Side-chain edits in a minibinder against DprA

The target is the DNA-processing protein DprA from Arcobacteraceae, or possibly one domain of it. The site is a surface of helices and adjoining loops, where aromatic and aliphatic side chains lie among polar and basic ones. The binder is a 79-residue minibinder. All structures and binding outcomes described here are computational predictions, not measurements.

Target sequence: MIKSIDFEIKELSFMAKYPKEIFYIGNTELLKKRKISIVGTRRPNSYTKEFTYKLSYKLSSSNICIVSGAAMGVDSISHSGAGSSNTIAVVANGLNIRYPSVNKNQIIDIEKNGLILSTFQNEEKAKNYTFVLRNELVVALGEALIVTEADLNSGSMTSINYAIKQNKEIFVLPHRINESLATNELIKKNIAKVIYDIDEFVEKFSGINQSQSNLCEVLEFCKTTPSYEKAILIYPYKILEYELEGKIKIEDGKVFLI

Starting binder sequence: NREEDIEDTAEQIKELIEMLKKHPNGKKGRLIRKFLEKSIELLEALLNGDDDASMEDSVVFDFEELDDEAEVDFFSDDD

Modelled complex:
């Protein structure tokens, strides 16, 4: 069901003008979370595909909501990595249209479990200038902009320009000479910072330790403050190990993260 | 599909021409002309059988054009 936002979104103060209307489908509670925007080429190379997914997944696992534009390529991969329940898609068309058609199923999943936003009326088809307007909102919602791959002649340049205007930090992946020319140019001009280590970046941005991936499952369970009895039954070795390591504590028969 | 993309692009060109008639000069006029140029390029690519051509790819700005693009409200009749 397409609805209109009836409250102020503080991050939109970064935009040149606050939108007159913002339409949505899904869970507006995601707007309260810390957010980061990920954009890039419609045609990422295999390196970019892998690291866009991993970066989005690790940020999302650290409770950072991922914002992107639902386009082919980097956008779509970013949404996939985040998972449909922890991502916001901003589209360049009315919400009764699911565009691009190749992403229809992903858009449906985000409608059900996440959040889709648009500043365009029903029936408004995407146009080259509506993508520019959509990109301003994508960038505004994130604390920073990650551009994982972009060429000089790509639509990602509009997002980069908005991030500069909004005084947002820009982060990029390292690329070889003659690859991803726009992001390499940003490094050359000292406009963007390079992510050389995903875990280090995610820990620095989120404040959440990234030491081991298998820790994530057990620690997520412990976040629910389960009974010690149940915790030991399910994870007999890890609960003991983490208590000895000081990662959890047992109080009044319950498990707590430290 | 490409045939639908051709129709959508032709419609976009018509809309941009109408916008340009209303705002022929200044920042807004210059920006409308740039979008029109990119739309024509897209239409040519689609007519030549380029299956990878996309409306989203028809949007390119450089650093010199940043202030112009950021300050224009395309949906306002006001300049």
């Amino acid at each position: 069901m397409i609805k209109s936002i009836d409250f102020e979104i503080k991050e939109l103060s970064f935009m040149a003008k606050y939108p007159k209307e913002i339409f949505y489908i899904g869970n507006t509670e995601l707007l309260k979370k810390r957010k980061i925007s990920i954009v890039g080429t419609r045609r990422p190379n295999s390196y970019t595909k892998e690291f866009t997914y991993k970066l989005s997944y690790k940020l999302s696992s650290s409770n950072i909501c991922i914002v992107s534009g639902a386009a082919m390529g980097v956008d779509s991969i970013s949404h996939s990595g985040a998972g449909s329940s922890n991502t916001i898609a901003v589209v360049a068309n009315g919400l009764n249209i699911r565009y691009p058609s190749v992403n229809k199923n992903q858009i449906i999943d985000i409608e059900k479990n996440g959040l889709i936003l648009s500043t365009f009326q029903n029936e408004e088809k995407a146009k080259n200038y509506t993508f520019v307007l959509r990109n301003e909102l994508v960038v505004a919602l994130g604390e920073a902009l990650i551009v994982t791959e972009a060429d000089l002649n790509s639509g990602s340049m509009t997002s980069i320009n908005y991030a500069i205007k909004q005084n947002k930090e820009i982060f990029v992946l390292p690329h070889r000479i003659n690859e991803s020319l726009a992001t390499n140019e940003l490094i050359k001009k000292n406009i963007a910072k390079v992510i050389y280590d995903i875990d280090e970046f995610v820990e620095k941005f989120s404040g959440i330790n990234q030491s081991q991936s298998n820790l994530c499952e057990v620690l997520e369970f412990c976040k629910t403050t389960p009974s010690y009895e149940k915790a030991i039954l399910i994870y007999p070795y890890k609960i003991l190990e983490y208590e000895l390591e000081g990662k959890i504590k047992i109080e009044d028969g319950k498990v707590f993260l430290i | 599909n490409r045939e639908e993309d051709i129709e959508d692009t032709a419609e976009q060109i018509k809309e941009l021409i109408e916008m340009l008639k209303k705002h022929p000069n200044g920042k807004k006029g210059r920006l409308i002309r740039k979008f029109l140029e990119k739309s024509i390029e897209l239409l040519e690519a689609l007519l030549n059988g380029d299956d990878d051509a996309s409306m989203e790819d028809s949007v390119v700005f450089d650093f010199e054009e940043l202030d112009d693009e950021a300050e224009v409200d395309f949906f306002s009749d006001d300049d």

In the starting model, binder helices 1 and 2 meet target Lys127, Asn128 and Tyr129. An acidic binder loop then passes target Arg42, Arg43 and Arg134, helix 3 lies along target Asn161 to Lys165, and the tail returns to target Tyr129 and Leu133. Each step makes one edit to the best binder so far, called the incumbent, and is judged against it.

Step 1. Phe61, in the binder loop before helix 3, is changed to Tyr. The phenylalanine rests against target Val132. Introduced into the binder, the edit gives a predicted affinity that is compromised, and it is dropped. Tyr61 leaves Val132 for target Asn153, Ser154 and Met157, hydrogen bonding to the Asn153 backbone. The hydroxyl probably draws the ring away from a more useful nonpolar contact.

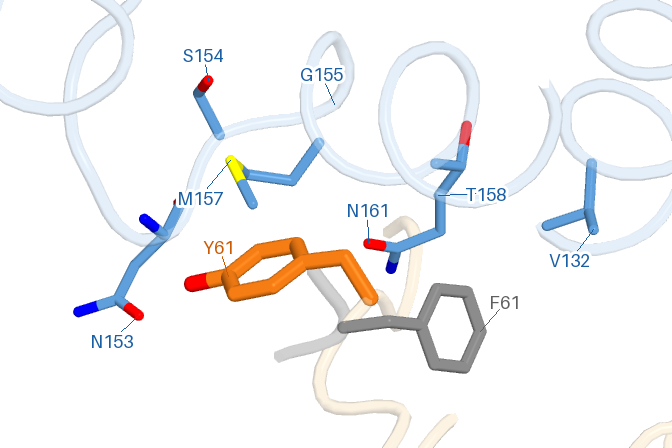
Phe61 to Tyr, with the old side chain in gray, the new in orange, and target residues including Val132, Asn153 and Met157 in blue. Only one of the repeated predictions is pictured each time, with dashes for its possible hydrogen bonds; some don't hold up in repeat predictions, and the text doesn't count them.

Step 2. Phe63 in helix 3, which touches target Ile164, is changed to Gln. Against the incumbent, modelled binding is stronger, and the edit is kept. Gln63 hydrogen bonds to the backbone of target Asn161, while the backbone of binder Phe61 gains a bond to target Thr158. The amide may anchor this segment more precisely than the ring does.

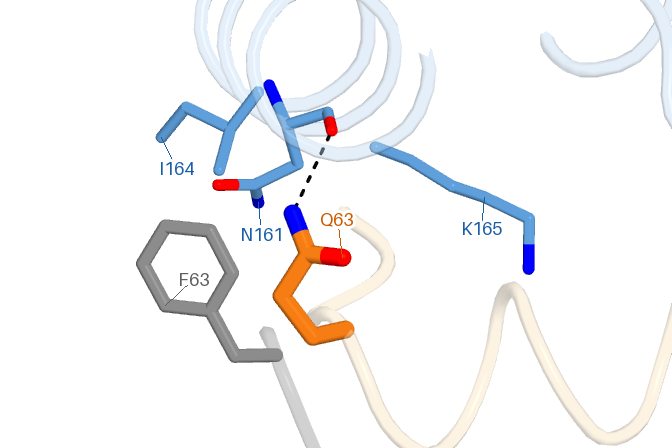
Phe63 to Gln near target Asn161, Ile164 and Lys165, with the old binder laid onto the new pose.

Step 3. Loop residue Phe61 is changed to Leu. It contacts target Val132, and its backbone bonds to target Thr158 and Asn161. The predicted effect on binding is an improvement, and this design becomes the incumbent. Leu61 retains all of these contacts, so the partners alone do not explain the gain. A smaller, wholly nonpolar side chain may sit more comfortably beside Val132.

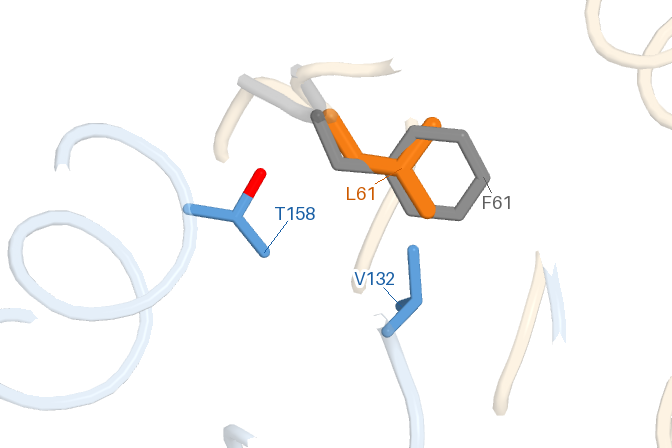
Phe61 to Leu, with target Val132 and Thr158.

Step 4. Phe35 in helix 2 is changed to Asn. The ring lies against target Asn128, Tyr129 and Val132, and the residue's backbone bonds to Asn128. With the edit introduced, computed affinity falls sharply, and the incumbent stands. Asn35 offers only hydrogen bonding to Asn128, the pose shifts, and binder Glu15 loses its bond to Tyr129. A short amide apparently cannot replace the nonpolar surface that seats the helices.

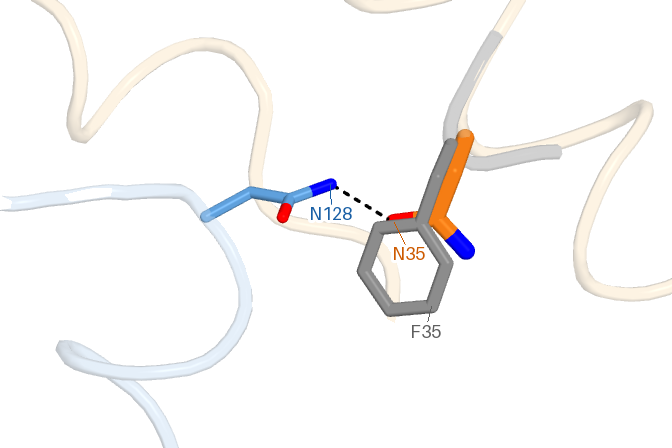
Phe35 to Asn beside target Asn128, with the old binder laid onto the new pose.

Step 5. Gln12 in helix 1 is changed to Asn. The glutamine touches target Lys127 and Asn128 and bonds to the Asn128 backbone. The edit leaves an about equally good binder in the prediction and is not adopted. Asn12 still meets Lys127 and hydrogen bonds to Asn128, which suggests that either amide length serves.

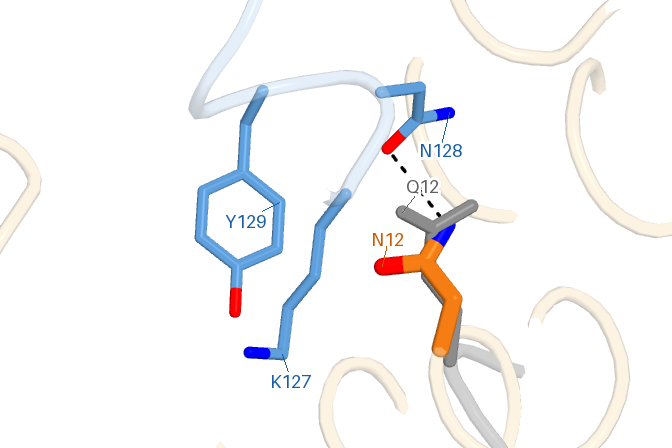
Gln12 to Asn, with target Lys127, Asn128 and Tyr129.

Step 6. Leu66 in helix 3, which sits against target Asn161 and Tyr162, is changed to Tyr. The resulting affinity is predicted to be severely compromised, and leucine stays. Tyr66 keeps those neighbours and adds hydrogen bonds with the target Thr158 backbone and with Lys165. However, binder Leu61 loses its bond to Thr158, and binder Gln63 its bond to Asn161. The larger ring seems to disrupt the anchoring around it.

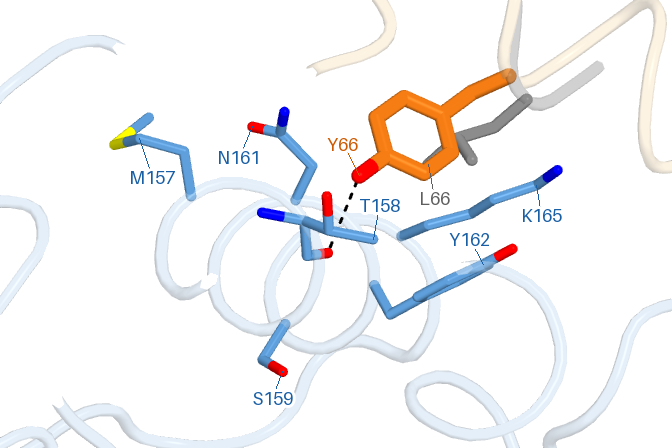
Leu66 to Tyr, with target residues including Thr158, Asn161, Tyr162 and Lys165.

Step 7. Phe75 in the tail, which contacts target Tyr129, Val132 and Leu133, is changed to Leu. Relative to the incumbent, predicted binding is stronger, and the edit is carried forward. Leu75 stays on Tyr129 and Leu133 and touches target Phe120 in place of Val132. The contact remains hydrophobic, so a better fit of the smaller side chain is a plausible reason.

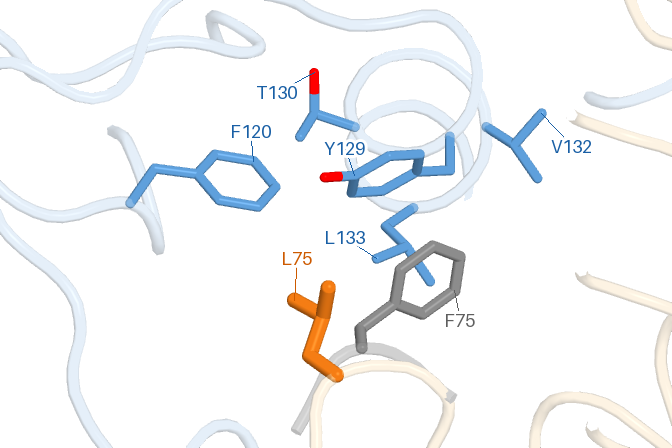
Phe75 to Leu, with target residues including Phe120, Tyr129 and Leu133.

Step 8. Gln12 to Asn is tried again, now with Leu75 present. The glutamine still contacts target Lys127 and Asn128. The computed effect on binding is roughly neutral, and Gln12 remains. Asn12 behaves as in step 5, while binder Met19 reaches target Tyr129 and binder Asp8 loses its salt bridge to target Lys125. These changes may be minor or may offset each other.

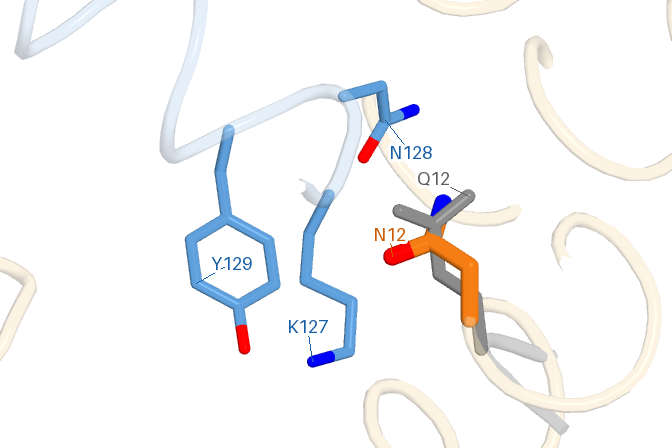
Gln12 to Asn, shown against target Lys127, Asn128 and Tyr129.

Step 9. Asp8 in helix 1, which forms a salt bridge with target Lys125, is changed to Gln. With the edit in place, expected affinity holds about steady, and the incumbent is unchanged. Gln8 only grazes Lys125. The ion pair probably contributes little, as is common where water competes for both charges.

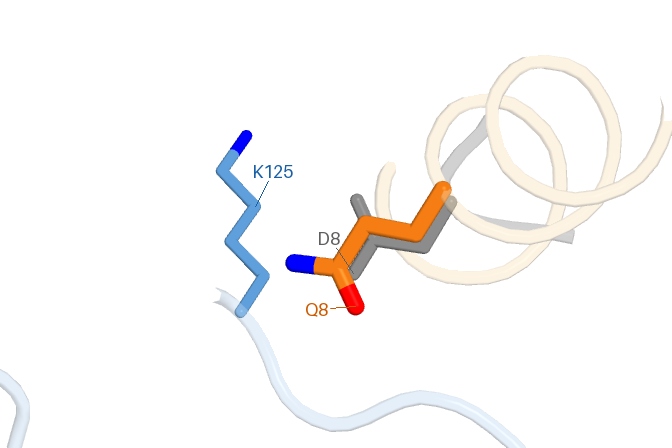
Asp8 to Gln, with target Lys125.

Step 10. Loop residue Val59, which lies against target Asn128 and Val132, is changed to Phe. The edit leaves a much weaker binder in the model and is discarded. Phe59 still touches Asn128 and its backbone bonds to target Thr158, but it no longer meets Val132. The contacts hardly account for so large a loss, though the ring may be too bulky for this part of the loop.

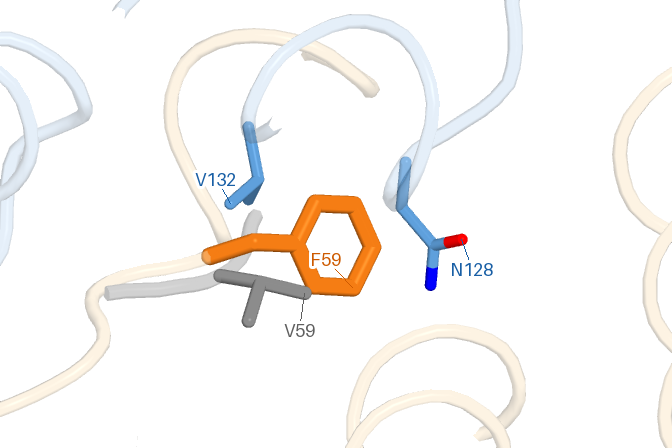
Val59 to Phe, with target Asn128 and Val132.

Step 11. Loop residue Glu56 is changed to Ile. The glutamate pairs with target Arg134 and rests on target Phe131, although it is also near the like charge of target Asp75. The edit gives a heavily compromised predicted affinity and is rejected. Ile56 finds no stable partner, and the backbone of binder Asp52 loses its bond to target Arg42. The salt bridge and ring contact appear to outweigh any repulsion from Asp75.

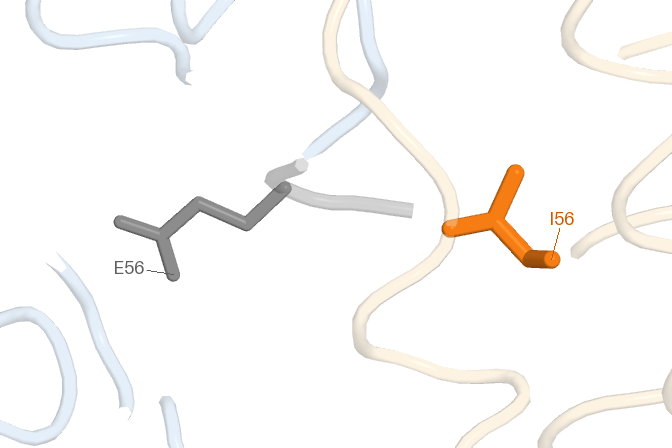
Glu56 to Ile, with the old binder laid onto the new pose and no target residue near enough to draw.

Step 12. Phe35 in helix 2, set against target Asn128, Tyr129 and Val132, is changed to Trp. Compared with the incumbent, modelled binding is far weaker, and phenylalanine is retained. Trp35 touches the same residues but loses the backbone bond to Asn128. The pose shifts, parting binder Leu16 from Tyr129 and breaking the bond from binder Ser39 to Asn128. Together with step 4, this suggests that size matters here as well as nonpolar character.

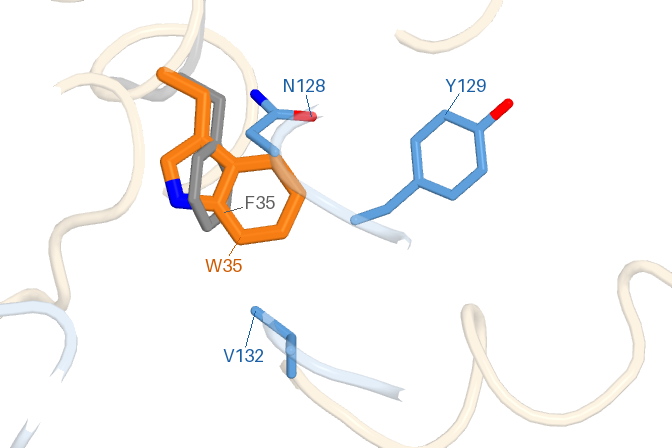
Phe35 to Trp near target Asn128, Tyr129 and Val132, with the old binder laid onto the new pose.

Step 13. Loop residue Asp57 is changed to Gln. On the target, the aspartate forms a salt bridge with Arg42, touches Ser154 and bonds to the Gly155 backbone. The effect on predicted binding is a reduction, so Asp57 stays. Gln57 gives up these partners and hydrogen bonds to the backbone of target Asn128. The short, charged side chain is probably better suited to linking Arg42 with Gly155.

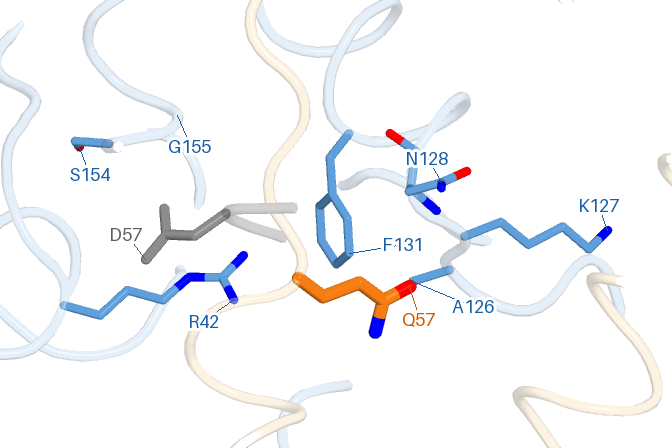
Asp57 to Gln, with target residues including Arg42, Asn128, Ser154 and Gly155.

Step 14. Asp73 in the tail, which only brushes target Lys17, is changed to His. With histidine introduced, computed affinity falls, and the edit is set aside. His73 contacts target Lys17 and Leu133 and bonds to target Glu136, while the backbone of binder Ala70 loses its bond to Lys17. Losing that bond, and a negative charge near target lysines, may cost more than the added contacts return.

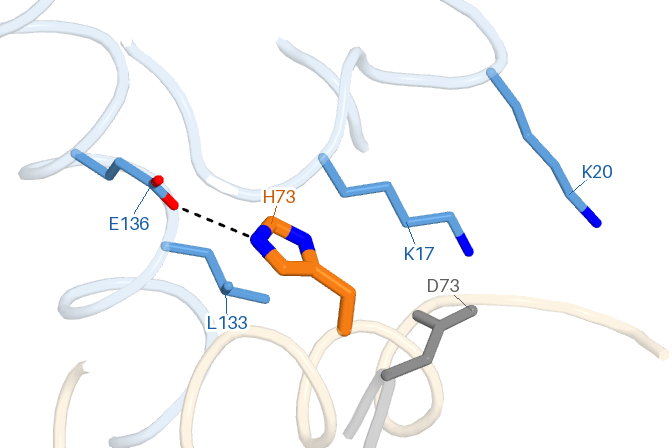
Asp73 to His, with target Lys17, Lys20, Leu133 and Glu136.

Step 15. Glu69 in helix 3 is changed to Leu. The glutamate lies on target Leu133, close to the like charge of target Glu136. The edit yields a binder predicted to be stronger, which becomes the incumbent. Leu69 keeps the Leu133 contact without the charge conflict. Relief of repulsion and a better nonpolar match are both likely contributors.

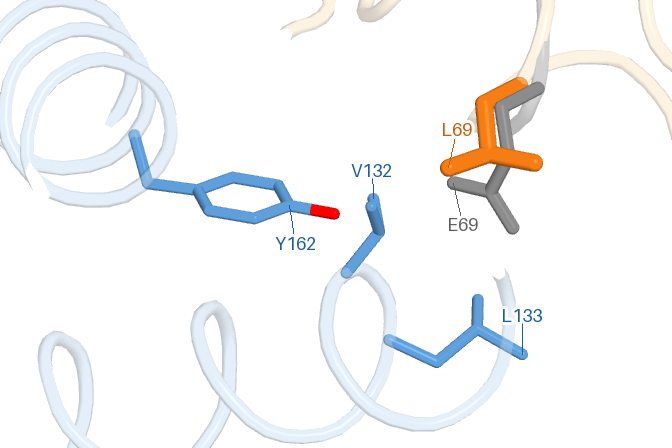
Glu69 to Leu, with target Val132, Leu133 and Tyr162.

Step 16. Glu15 in helix 1, which forms a salt bridge with target Lys127 and a hydrogen bond with target Tyr129, is changed to Gln. Predicted affinity is essentially conserved, and the edit is not taken up. Gln15 makes only marginal contact with either residue, so these polar interactions seem dispensable, like that of binder Asp8.

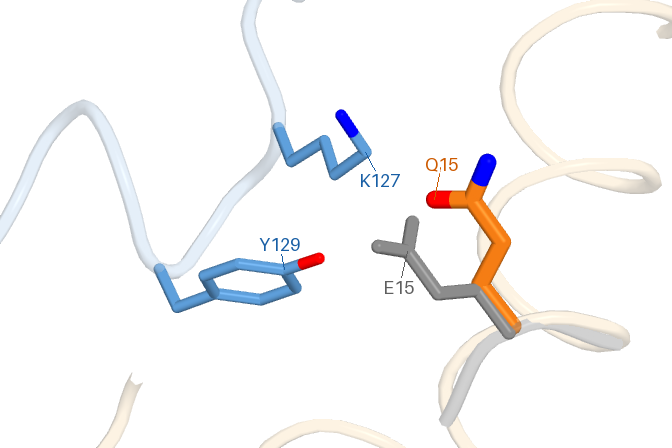
Glu15 to Gln, with target Lys127 and Tyr129.

Step 17. Phe35 in helix 2, still in contact with target Asn128, Tyr129 and Val132, is changed to Gln. Against the incumbent, expected binding is weaker, and Phe35 stays. Gln35 keeps the backbone bond to Asn128, bonds to it through the side chain too, and touches Tyr129, but loses Val132. Its greater reach may explain why the penalty is milder than with asparagine.

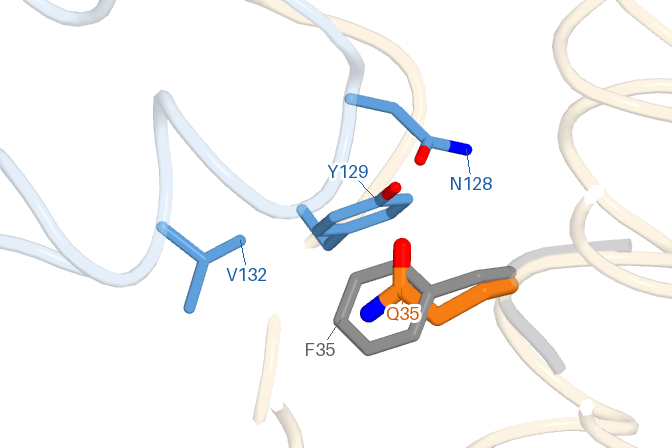
Phe35 to Gln, with target Asn128, Tyr129 and Val132.

The best design overall is the incumbent from step 15, which carries Phe61 to Leu, Phe63 to Gln, Glu69 to Leu and Phe75 to Leu. It is predicted to bind far better than the starting design, and its interface is modelled with confidence.

Final binder sequence: NREEDIEDTAEQIKELIEMLKKHPNGKKGRLIRKFLEKSIELLEALLNGDDDASMEDSVVLDQEELDDLAEVDFLSDDD

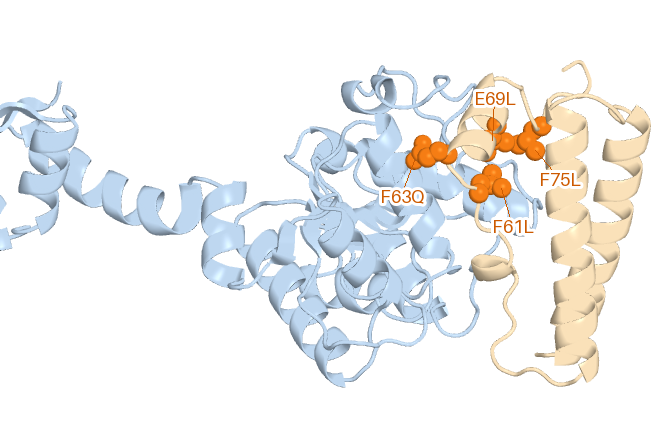
The final complex, with the target in pale blue, the binder in pale orange and side chains that differ from the start as orange spheres.

Against this target, the predictions favor closely sized nonpolar side chains on the patch formed by target Tyr129, Val132 and Leu133. Phenylalanine is the best of the residues tried at binder position 35, and leucine at 61, 69 and 75. They also favor acidic loop residues, with binder Glu56 facing target Arg134 and binder Asp57 facing target Arg42. Along target Thr158 to Tyr162, the preferred arrangement combines binder Leu66 with hydrogen bonds from Gln63 and the Leu61 backbone. Helix 1 is more permissive, tolerating single amide substitutions at 8, 12 and 15.

The predictions disfavor larger aromatic residues at binder positions 35, 59, 61 and 66, amides at 35, the tested replacements of the acids at 56, 57 and 73, and an acid at 69 beside target Glu136. Added contacts are an unreliable guide, since several edits that form new hydrogen bonds displace existing interactions and lower predicted affinity.